Minibinder design against a DUF7282 domain-containing protein

The binder covers a patch of strands and loops on its target, a DUF7282 domain-containing protein. A leucine at the end of one target strand leads into a loop with acidic side chains, and alanine, proline, histidine and valine offer further surfaces to pack against. The binder is a 66-residue minibinder that meets this patch with its strands and a helix.

Target sequence: MMTKFMASAFVSATLLAGASLAQADMHPQVWADDQSTANGTVSAEKVMANSNGWLVVHRTDDSMKPGPVVGHAPLKKGKNMDVTALLTEDVSSGDQLMLMVHSEEGGMETGVFEYTLGASEDGPIKMDGNLVMTTITAQ

Starting binder sequence: DDDDDDDYYLVKLIIYNIDKKTTTTRKVKLKKSKIKNYLDDDDDDYYEYYYKTDDQSIHVTFEKIN

Computed backbone of the complex, before any changes:
């Protein structure tokens, strides 16, 4: 019985409504490309953050599950350019990293000491049920 | 651009694994503009943090060497 939704009348309008949803400049997102990690860093060329927080670097693999943390960088609310995380261990060519936005009280604005990151503690930021992250392969 | 090597600090990381009681040292070139994201004051010479996950308890410090 499906019928009628006909609501097909909105096929174009729905597209425009979708575009309206996409216009929020506060949409958190990470832009990073595959890159060498030989000098001990990994960078996101841009990160949009809805709040102060962290860009957290996880190891990952083809399962796309976040693994151990190997670095992080502080984020300020808004646009962050050239965010560079210092890696705490060597990352070999071919290793996969997940650069993920976490939101946590006490990012850059509360200080630089004595804060805790946990995989389940504050949770990563989600947009529409999806993690805010990108995956790169170390070159 | 404009990536000019004259604009970098050499930064020393000391990574202490609290659970294993091991220390690792790393040295990294970090562009001067990026160290201000970690240090709000030019007089600050180091930054430290720690994090804890199910399998990791890590204390990290880093400091400018030059």
């Amino acid at each position: 019985m499906m019928t009628k939704f006909m609501a097909s009348a909105f096929v174009s309008a729905t597209l425009l409504a979708g575009a309206s949803l996409a216009q929020a400049d506060m949409h958190p997102q990470v832009w990073a490309d595959d890159q060498s990690t030989a000098n001990g860093t990994v960078s996101a060329e841009k990160v949009m953050a809805n709040s102060n927080g962290w860009l957290v670097v996880h190891r990952t693999d083809d399962s796309m599950k976040p693994g151990p943390v190997v670095g992080h960088a502080p984020l300020k609310k808004g646009k962050n350019m050239d965010v560079t995380a210092l890696l705490t261990e060597d990352v070999s060519s071919g290793d996969q990293l997940m650069l993920m936005v976490h939101s946590e009280e006490g990012g850059m604005e509360t200080g630089v000491f004595e804060y805790t990151l946990g995989a389940s503690e504050d949770g990563p930021i989600k947009m529409d049920g999806n993690l805010v992250m990108t995956t790169i392969t170390a070159q | 651009d404009d990536d000019d090597d004259d604009d970098y600090y050499l930064v020393k990381l000391i990574i202490y694994n609290i659970d294993k009681k091991t220390t690792t040292t790393r040295k990294v070139k970090l562009k001067k503009s990026k160290i201000k994201n970690y240090l709000d004051d030019d007089d600050d010479d180091y930054y430290e943090y720690y994090y804890k996950t199910d399998d990791q308890s890590i204390h990290v410090t880093f400091e400018k060497i030059n």

At the start, binder Leu13, Val28, Leu30 and Phe62 surround target Leu86. Binder Arg26 lies along target Leu87, Thr88 and Glu89, hydrogen bonds to the Leu87 backbone and forms a salt bridge with target Asp90. Binder Tyr38 rests on target Ala73 and Pro74 and hydrogen bonds to the backbone of target Thr84. Every structure described here, like every gain, loss or tie, is computed rather than measured. All replacements are in the binder, and each step is built on and compared with the running best, initially the starting design.

The first step changes Arg26 to Ala, Tyr38 to Phe and Phe62 to Ile, and the variant is predicted to be strongly affinity-lowering. It has no reliable placement on the target, so only the old contacts offer an explanation. Alanine cannot pair with target Asp90, phenylalanine lacks the hydroxyl that bonded to target Thr84, and isoleucine offers target Leu86 a different shape. Any of these could contribute.

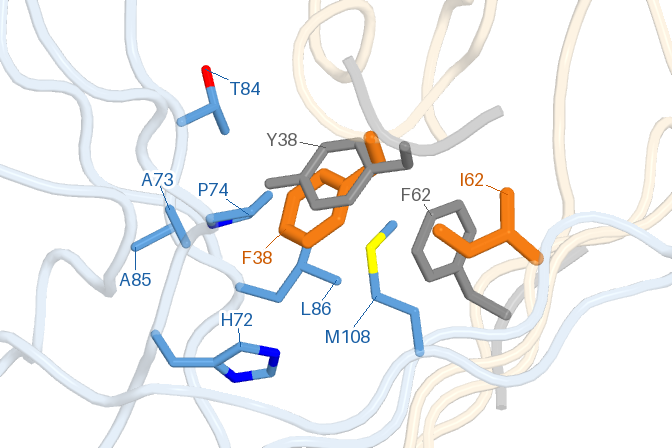
Tyr38 to Phe and Phe62 to Ile near target Pro74, Thr84 and Leu86, with old side chains gray, new ones orange and target residues blue. Only one of the repeated predictions is pictured each time, with dashes for its possible hydrogen bonds; the text goes by what most predictions agree on, which may be fewer bonds.

Changing Arg26 to Met, Leu30 to Arg and Gln56 to Leu severely compromises predicted affinity. The bound arrangement is again uncertain. Methionine keeps much of arginine's length without its charge, while Arg30 brings a charge to a position that packed against target Leu86. Binder Gln56 only grazed target Val69, so it seems a less likely cause.

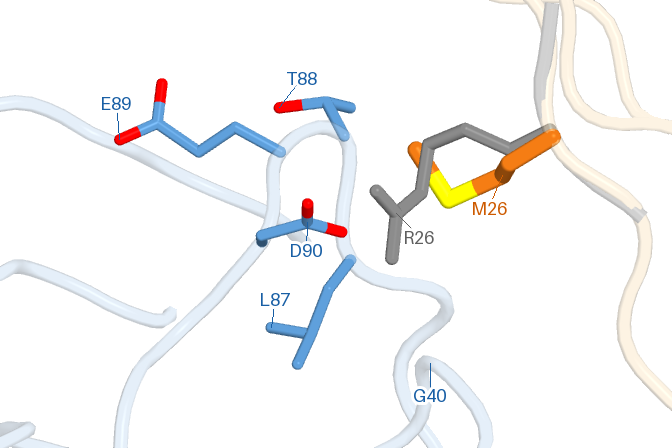
Arg26 to Met, overlaid on the earlier pose, beside target Leu87, Glu89 and Asp90.

The bottom line on Arg26 to Lys, Val28 to Leu and Lys34 to Met is poorer predicted binding. Lysine keeps the salt bridge to target Asp90 but loses arginine's backbone hydrogen bond and packing, which suggests that charge alone is not enough. Binder Leu28 also leaves target Leu86, and Met34 touches target Thr84 without hydrogen bonding to it. New bonds from binder Lys36 and Asn37 to the target backbone apparently do not compensate.

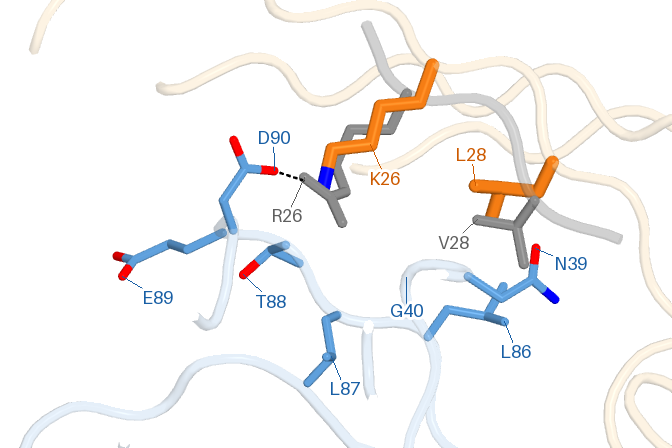
Arg26 to Lys and Val28 to Leu with target Asn39, Leu86 and Asp90.

From what the model says, changing Val28 to Ala, Tyr38 to Arg and Asp40 to Ser likely diminishes binding. No dependable complex emerges. Alanine has less surface to offer target Leu86, and arginine may be a poor substitute for a ring lying on target Ala73 and Pro74. Binder Asp40 had no persistent contact to lose.

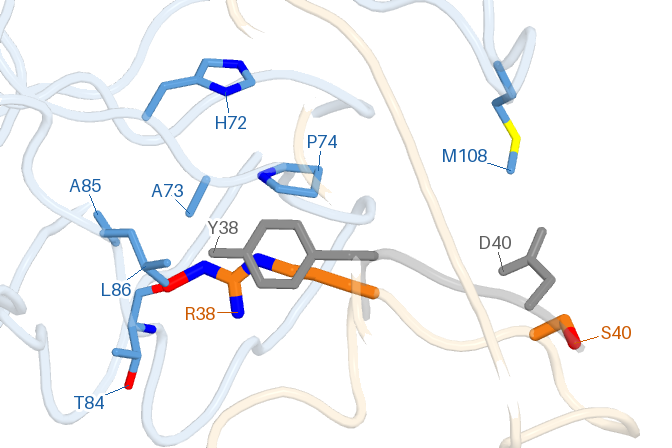
Tyr38 to Arg and Asp40 to Ser with target Ala73, Pro74 and Thr84.

The variant with Ile15 to Lys, Arg26 to Tyr and Lys52 to Val is computed to be strongly affinity-lowering. Its position on the target is unresolved. Lysine puts a charge where isoleucine packed against target Thr88, and tyrosine cannot supply the salt bridge to target Asp90, so both may disturb the same loop. Binder Lys52 had only brushed the target.

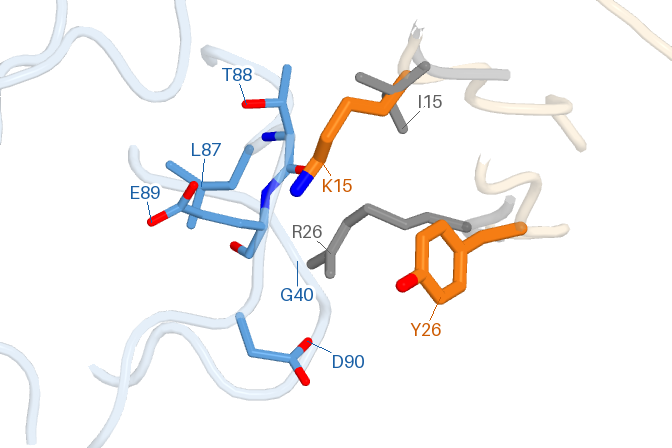
Arg26 to Tyr and Ile15 to Lys, overlaid on the earlier pose, near target Thr88 and Asp90.

Changing Leu13 to Ile, Arg26 to Val and Tyr47 to Ile sharply compromises modelled affinity, and the starting design remains the running best. The new contacts cannot be read reliably. Valine has neither the reach nor the charge for target Asp90, and isoleucine at position 13 may fit differently against target Leu86. Binder Tyr47 made only glancing contact.

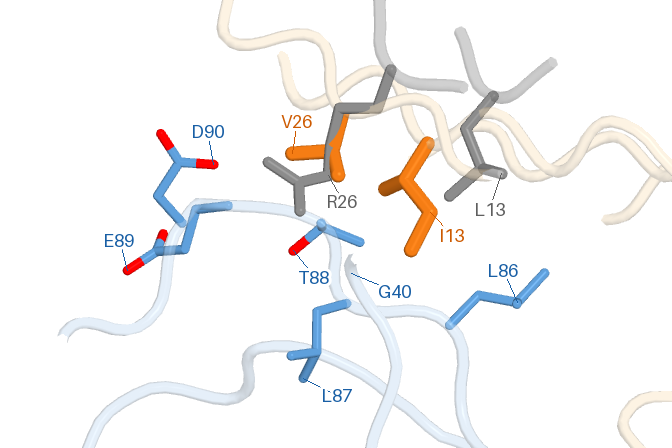
Arg26 to Val and Leu13 to Ile, overlaid on the earlier pose, near target Leu86 and Asp90.

For Val11 to Ala, Val28 to Thr and Asp54 to Gln, the bottom line is greatly improved predicted binding, and all three pass into the running best. Threonine is about the size of valine but carries a hydroxyl, and it trades packing against target Leu86 for hydrogen bonds to the backbone and side chain of target Asn39. Binder Ala11 touches Leu86 where the larger valine had no lasting contact, perhaps because the sheet sits closer. Binder Leu13 also gains contact with target Thr88, and Arg26 bonds to the backbone of target Glu89, although binder Lys34 and Tyr51 lose side-chain hydrogen bonds. Binder Gln54 makes no persistent contact. The gain cannot be assigned to any single replacement.

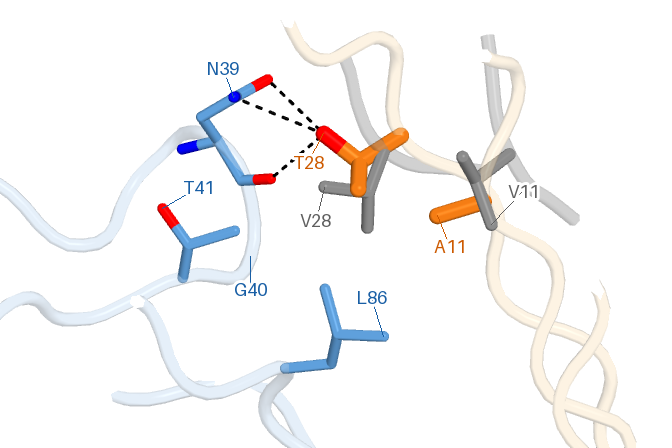
Val28 to Thr and Val11 to Ala with target Asn39, Thr41 and Leu86.

According to the model, changing Ile18 to Leu, Lys34 to Gln and Ser57 to Leu likely has little effect on binding, so the running best stands. Glutamine gives up lysine's salt bridge to target Asp82 and uses its side chain to hydrogen bond to target Thr84, while binder Tyr49 gains a bond to target His72. This may be a roughly even exchange. Binder positions 18 and 57 do not engage the target before or after.

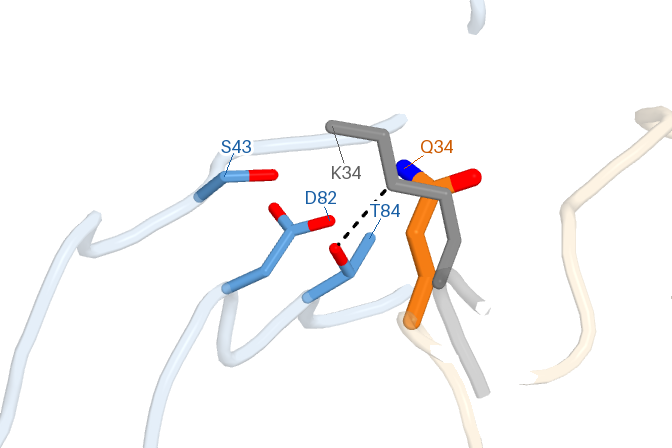
Lys34 to Gln with target Ser43, Asp82 and Thr84.

The variant with Leu13 to Phe, Ser33 to Val and Gln54 to Leu is predicted to be strongly affinity-lowering. The contacts do not explain this. Phenylalanine still meets target Leu86 and Thr88 and adds Leu87, binder position 33 still skims target Asp82, and position 54 remains unengaged. Touching more of the target does not by itself make a better design.

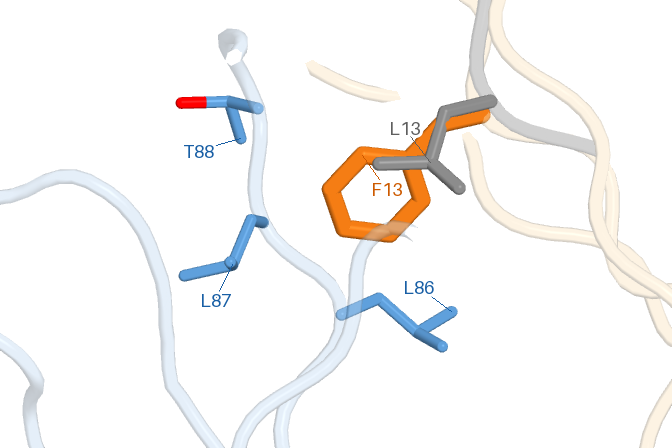
Leu13 to Phe with target Leu86, Leu87 and Thr88.

Changing Ala11 to Arg, Arg26 to Pro and Gln54 to Ala severely compromises expected affinity. The binder cannot be placed with confidence. Proline removes arginine's bonds to the target's acidic loop and tends to disrupt a strand, while a long, charged residue at position 11 probably suits target Leu86 poorly.

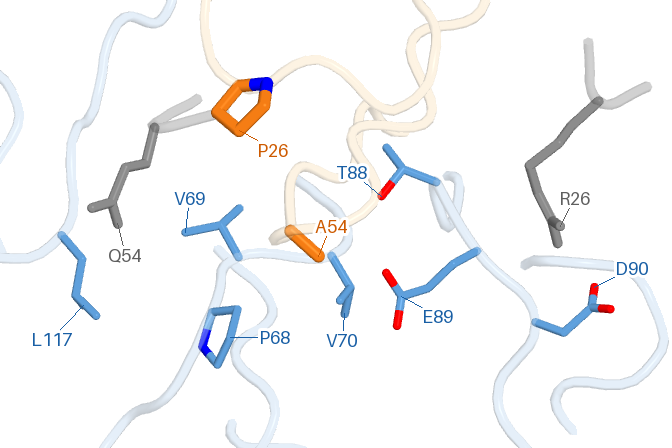
Arg26 to Pro and Gln54 to Ala, overlaid on the earlier pose, with target Val69, Glu89 and Asp90.

The bottom line on Arg26 to Val, Asp40 to Asn and Tyr49 to Phe is much poorer computed binding. Valine only grazes target Leu87 and Thr88, and arginine's salt bridge and backbone hydrogen bonds are gone. That is a plausible cause, though the ring at binder position 49 also moves from target His72 to Tyr115, and position 40 loses a faint contact with target Lys76.

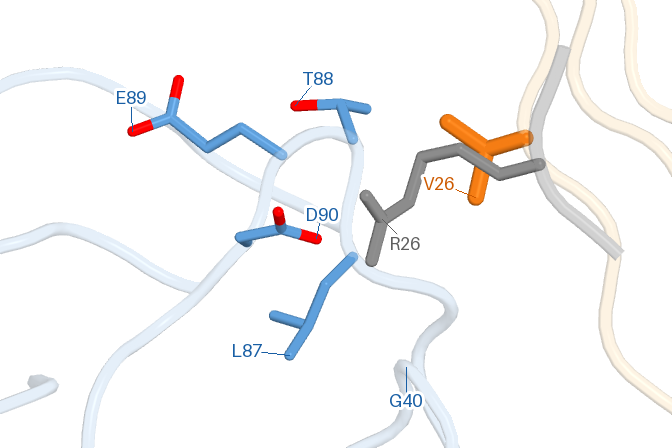
Arg26 to Val with target Leu87, Thr88, Glu89 and Asp90.

From what the model says, changing Lys34 to Gln, Thr53 to Val and Ile58 to Leu likely enhances binding, and this becomes the running best. Binder Leu58 packs against target Thr88, which isoleucine hardly reached. Val53 keeps the contact with target Val69, now with a wholly nonpolar side chain. Nearby, binder Gln54 begins to pack against Val69 and bond to its backbone, and binder Tyr51 meets target Trp54. Gln34 loses the salt bridge to target Asp82 and retains only light contact. Since that replacement also appeared in a neutral step, the other two seem likelier sources of the gain, but neither is tested alone.

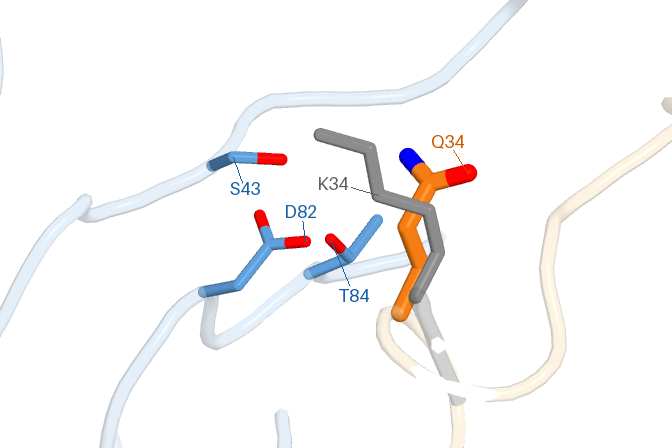
Lys34 to Gln beside target Ser43, Asp82 and Thr84.

The variant with Ile14 to Thr, Asp19 to Lys and Ser57 to Leu is modelled as affinity-preserving and is not carried forward. None of these positions holds a contact with the target in either design, which probably explains why even a charge reversal makes little difference.

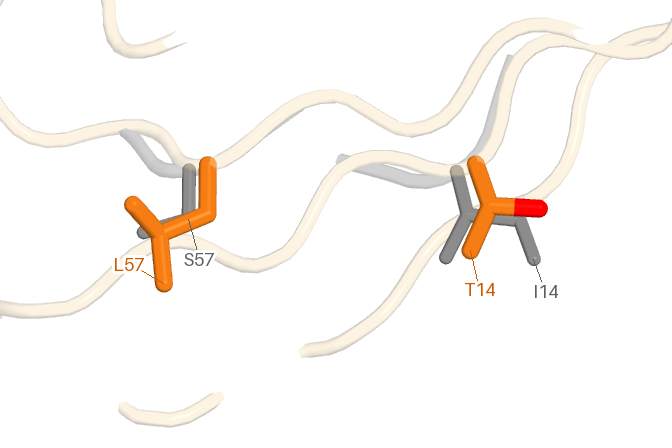
Ile14 to Thr and Ser57 to Leu, with no target residue near enough to draw.

Changing Arg26 to Tyr, Thr28 to Leu and Lys52 to Leu greatly compromises predicted affinity. Tyrosine merely brushes the loop that arginine bonded to. Binder Leu28 rests on target Gly40 but lacks the hydroxyl that bonded to target Asn39. Binder Leu52 loses lysine's packing against target Glu114, and its backbone pairs with target Phe113 in place of Tyr115, which now pairs with binder Gln54. Binder Ala11 and Val60 also lose contact with target Leu86, suggesting a shift across the interface.

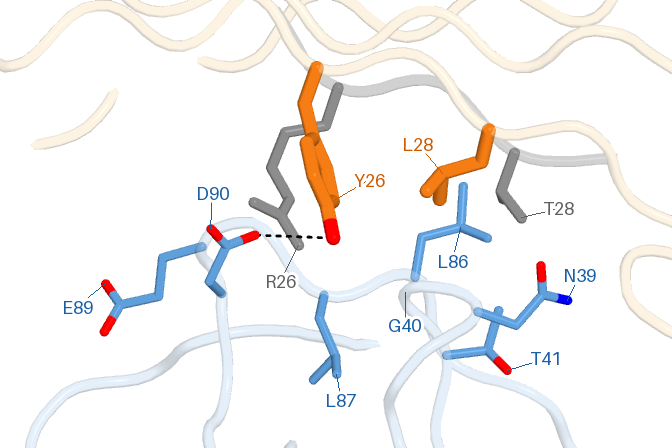
Arg26 to Tyr and Thr28 to Leu with target Asn39, Gly40 and Asp90.

For Leu30 to Val, Ser33 to Arg and Leu39 to Phe, the bottom line is far poorer modelled binding. With no trustworthy complex, the cause is unclear. The shorter valine may fail to reach target Thr84, where binder Leu30 now packs. Arginine and phenylalanine add bulk at positions that only skimmed target Asp82 and Lys76.

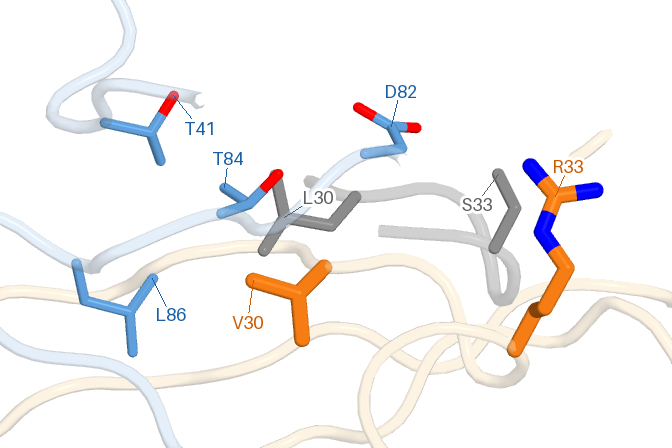
Leu30 to Val and Ser33 to Arg, overlaid on the earlier pose, near target Asp82, Thr84 and Leu86.

The model indicates that changing Ile15 to Thr, Gln34 to Arg and Leu39 to Met likely diminishes binding by a wide margin. The binder adopts a different pose, in which none of the new side chains keeps hold of the target. Losing isoleucine's packing against target Thr88 may contribute, but the local contacts do not account for the move.

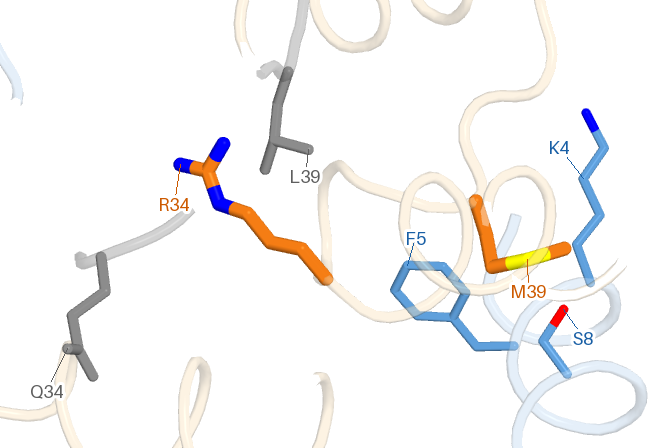
Gln34 to Arg and Leu39 to Met, with the old binder overlaid on the new pose, near target Lys4, Phe5 and Ser8.

The best design overall carries Val11 to Ala, Val28 to Thr, Lys34 to Gln, Thr53 to Val, Asp54 to Gln and Ile58 to Leu. It is predicted to bind far better than the start, and its interface is modelled with confidence.

Final binder sequence: DDDDDDDYYLAKLIIYNIDKKTTTTRKTKLKKSQIKNYLDDDDDDYYEYYYKVQDQSLHVTFEKIN

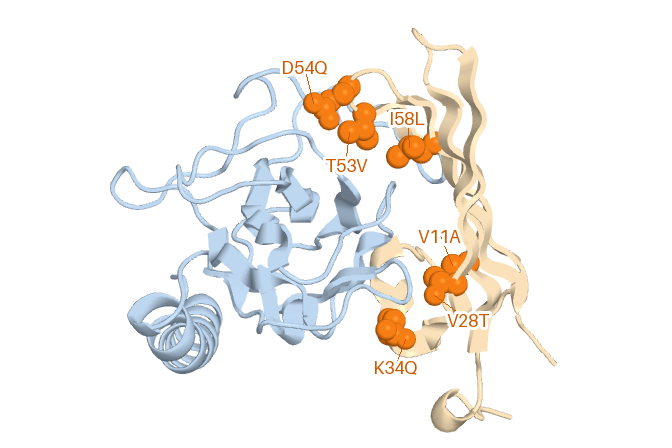
The whole final complex, with the target pale blue, the binder pale orange and side chains that differ from the start as orange spheres.

Against this target, the predictions favor arginine at binder position 26, where it can pair with target Asp90, bond to the backbone of Leu87 and Glu89, and lie along the loop. Every variant lacking it fares worse, even with lysine, although each carries other replacements too. They also favor nonpolar cover for target Leu86 and Thr88, supplied by a small Ala11 together with Leu13, Ile15, Leu58, Val60 and Phe62 of the binder. Beside this cluster, the preferred design has a small hydrogen-bonding threonine at position 28 facing target Asn39, and a leucine at position 30 against target Thr84.

Across the rest of the patch, the favored binder places aromatic Tyr38 on target Ala73 and Pro74, and Tyr51 on target Trp54, His72 and Phe113. Its Lys52 pairs backbone to backbone with target Tyr115, while nonpolar Val53 and polar Gln54 meet target Val69. Binder position 34 accepts lysine or glutamine, and positions 14, 18, 19 and 57 tolerate the replacements tried. With the caution that all the edits come in groups, the predictions argue against replacing binder Arg26 or Tyr38, putting charge at positions 11, 15 or 30, reshaping Leu13, or using leucine at position 28.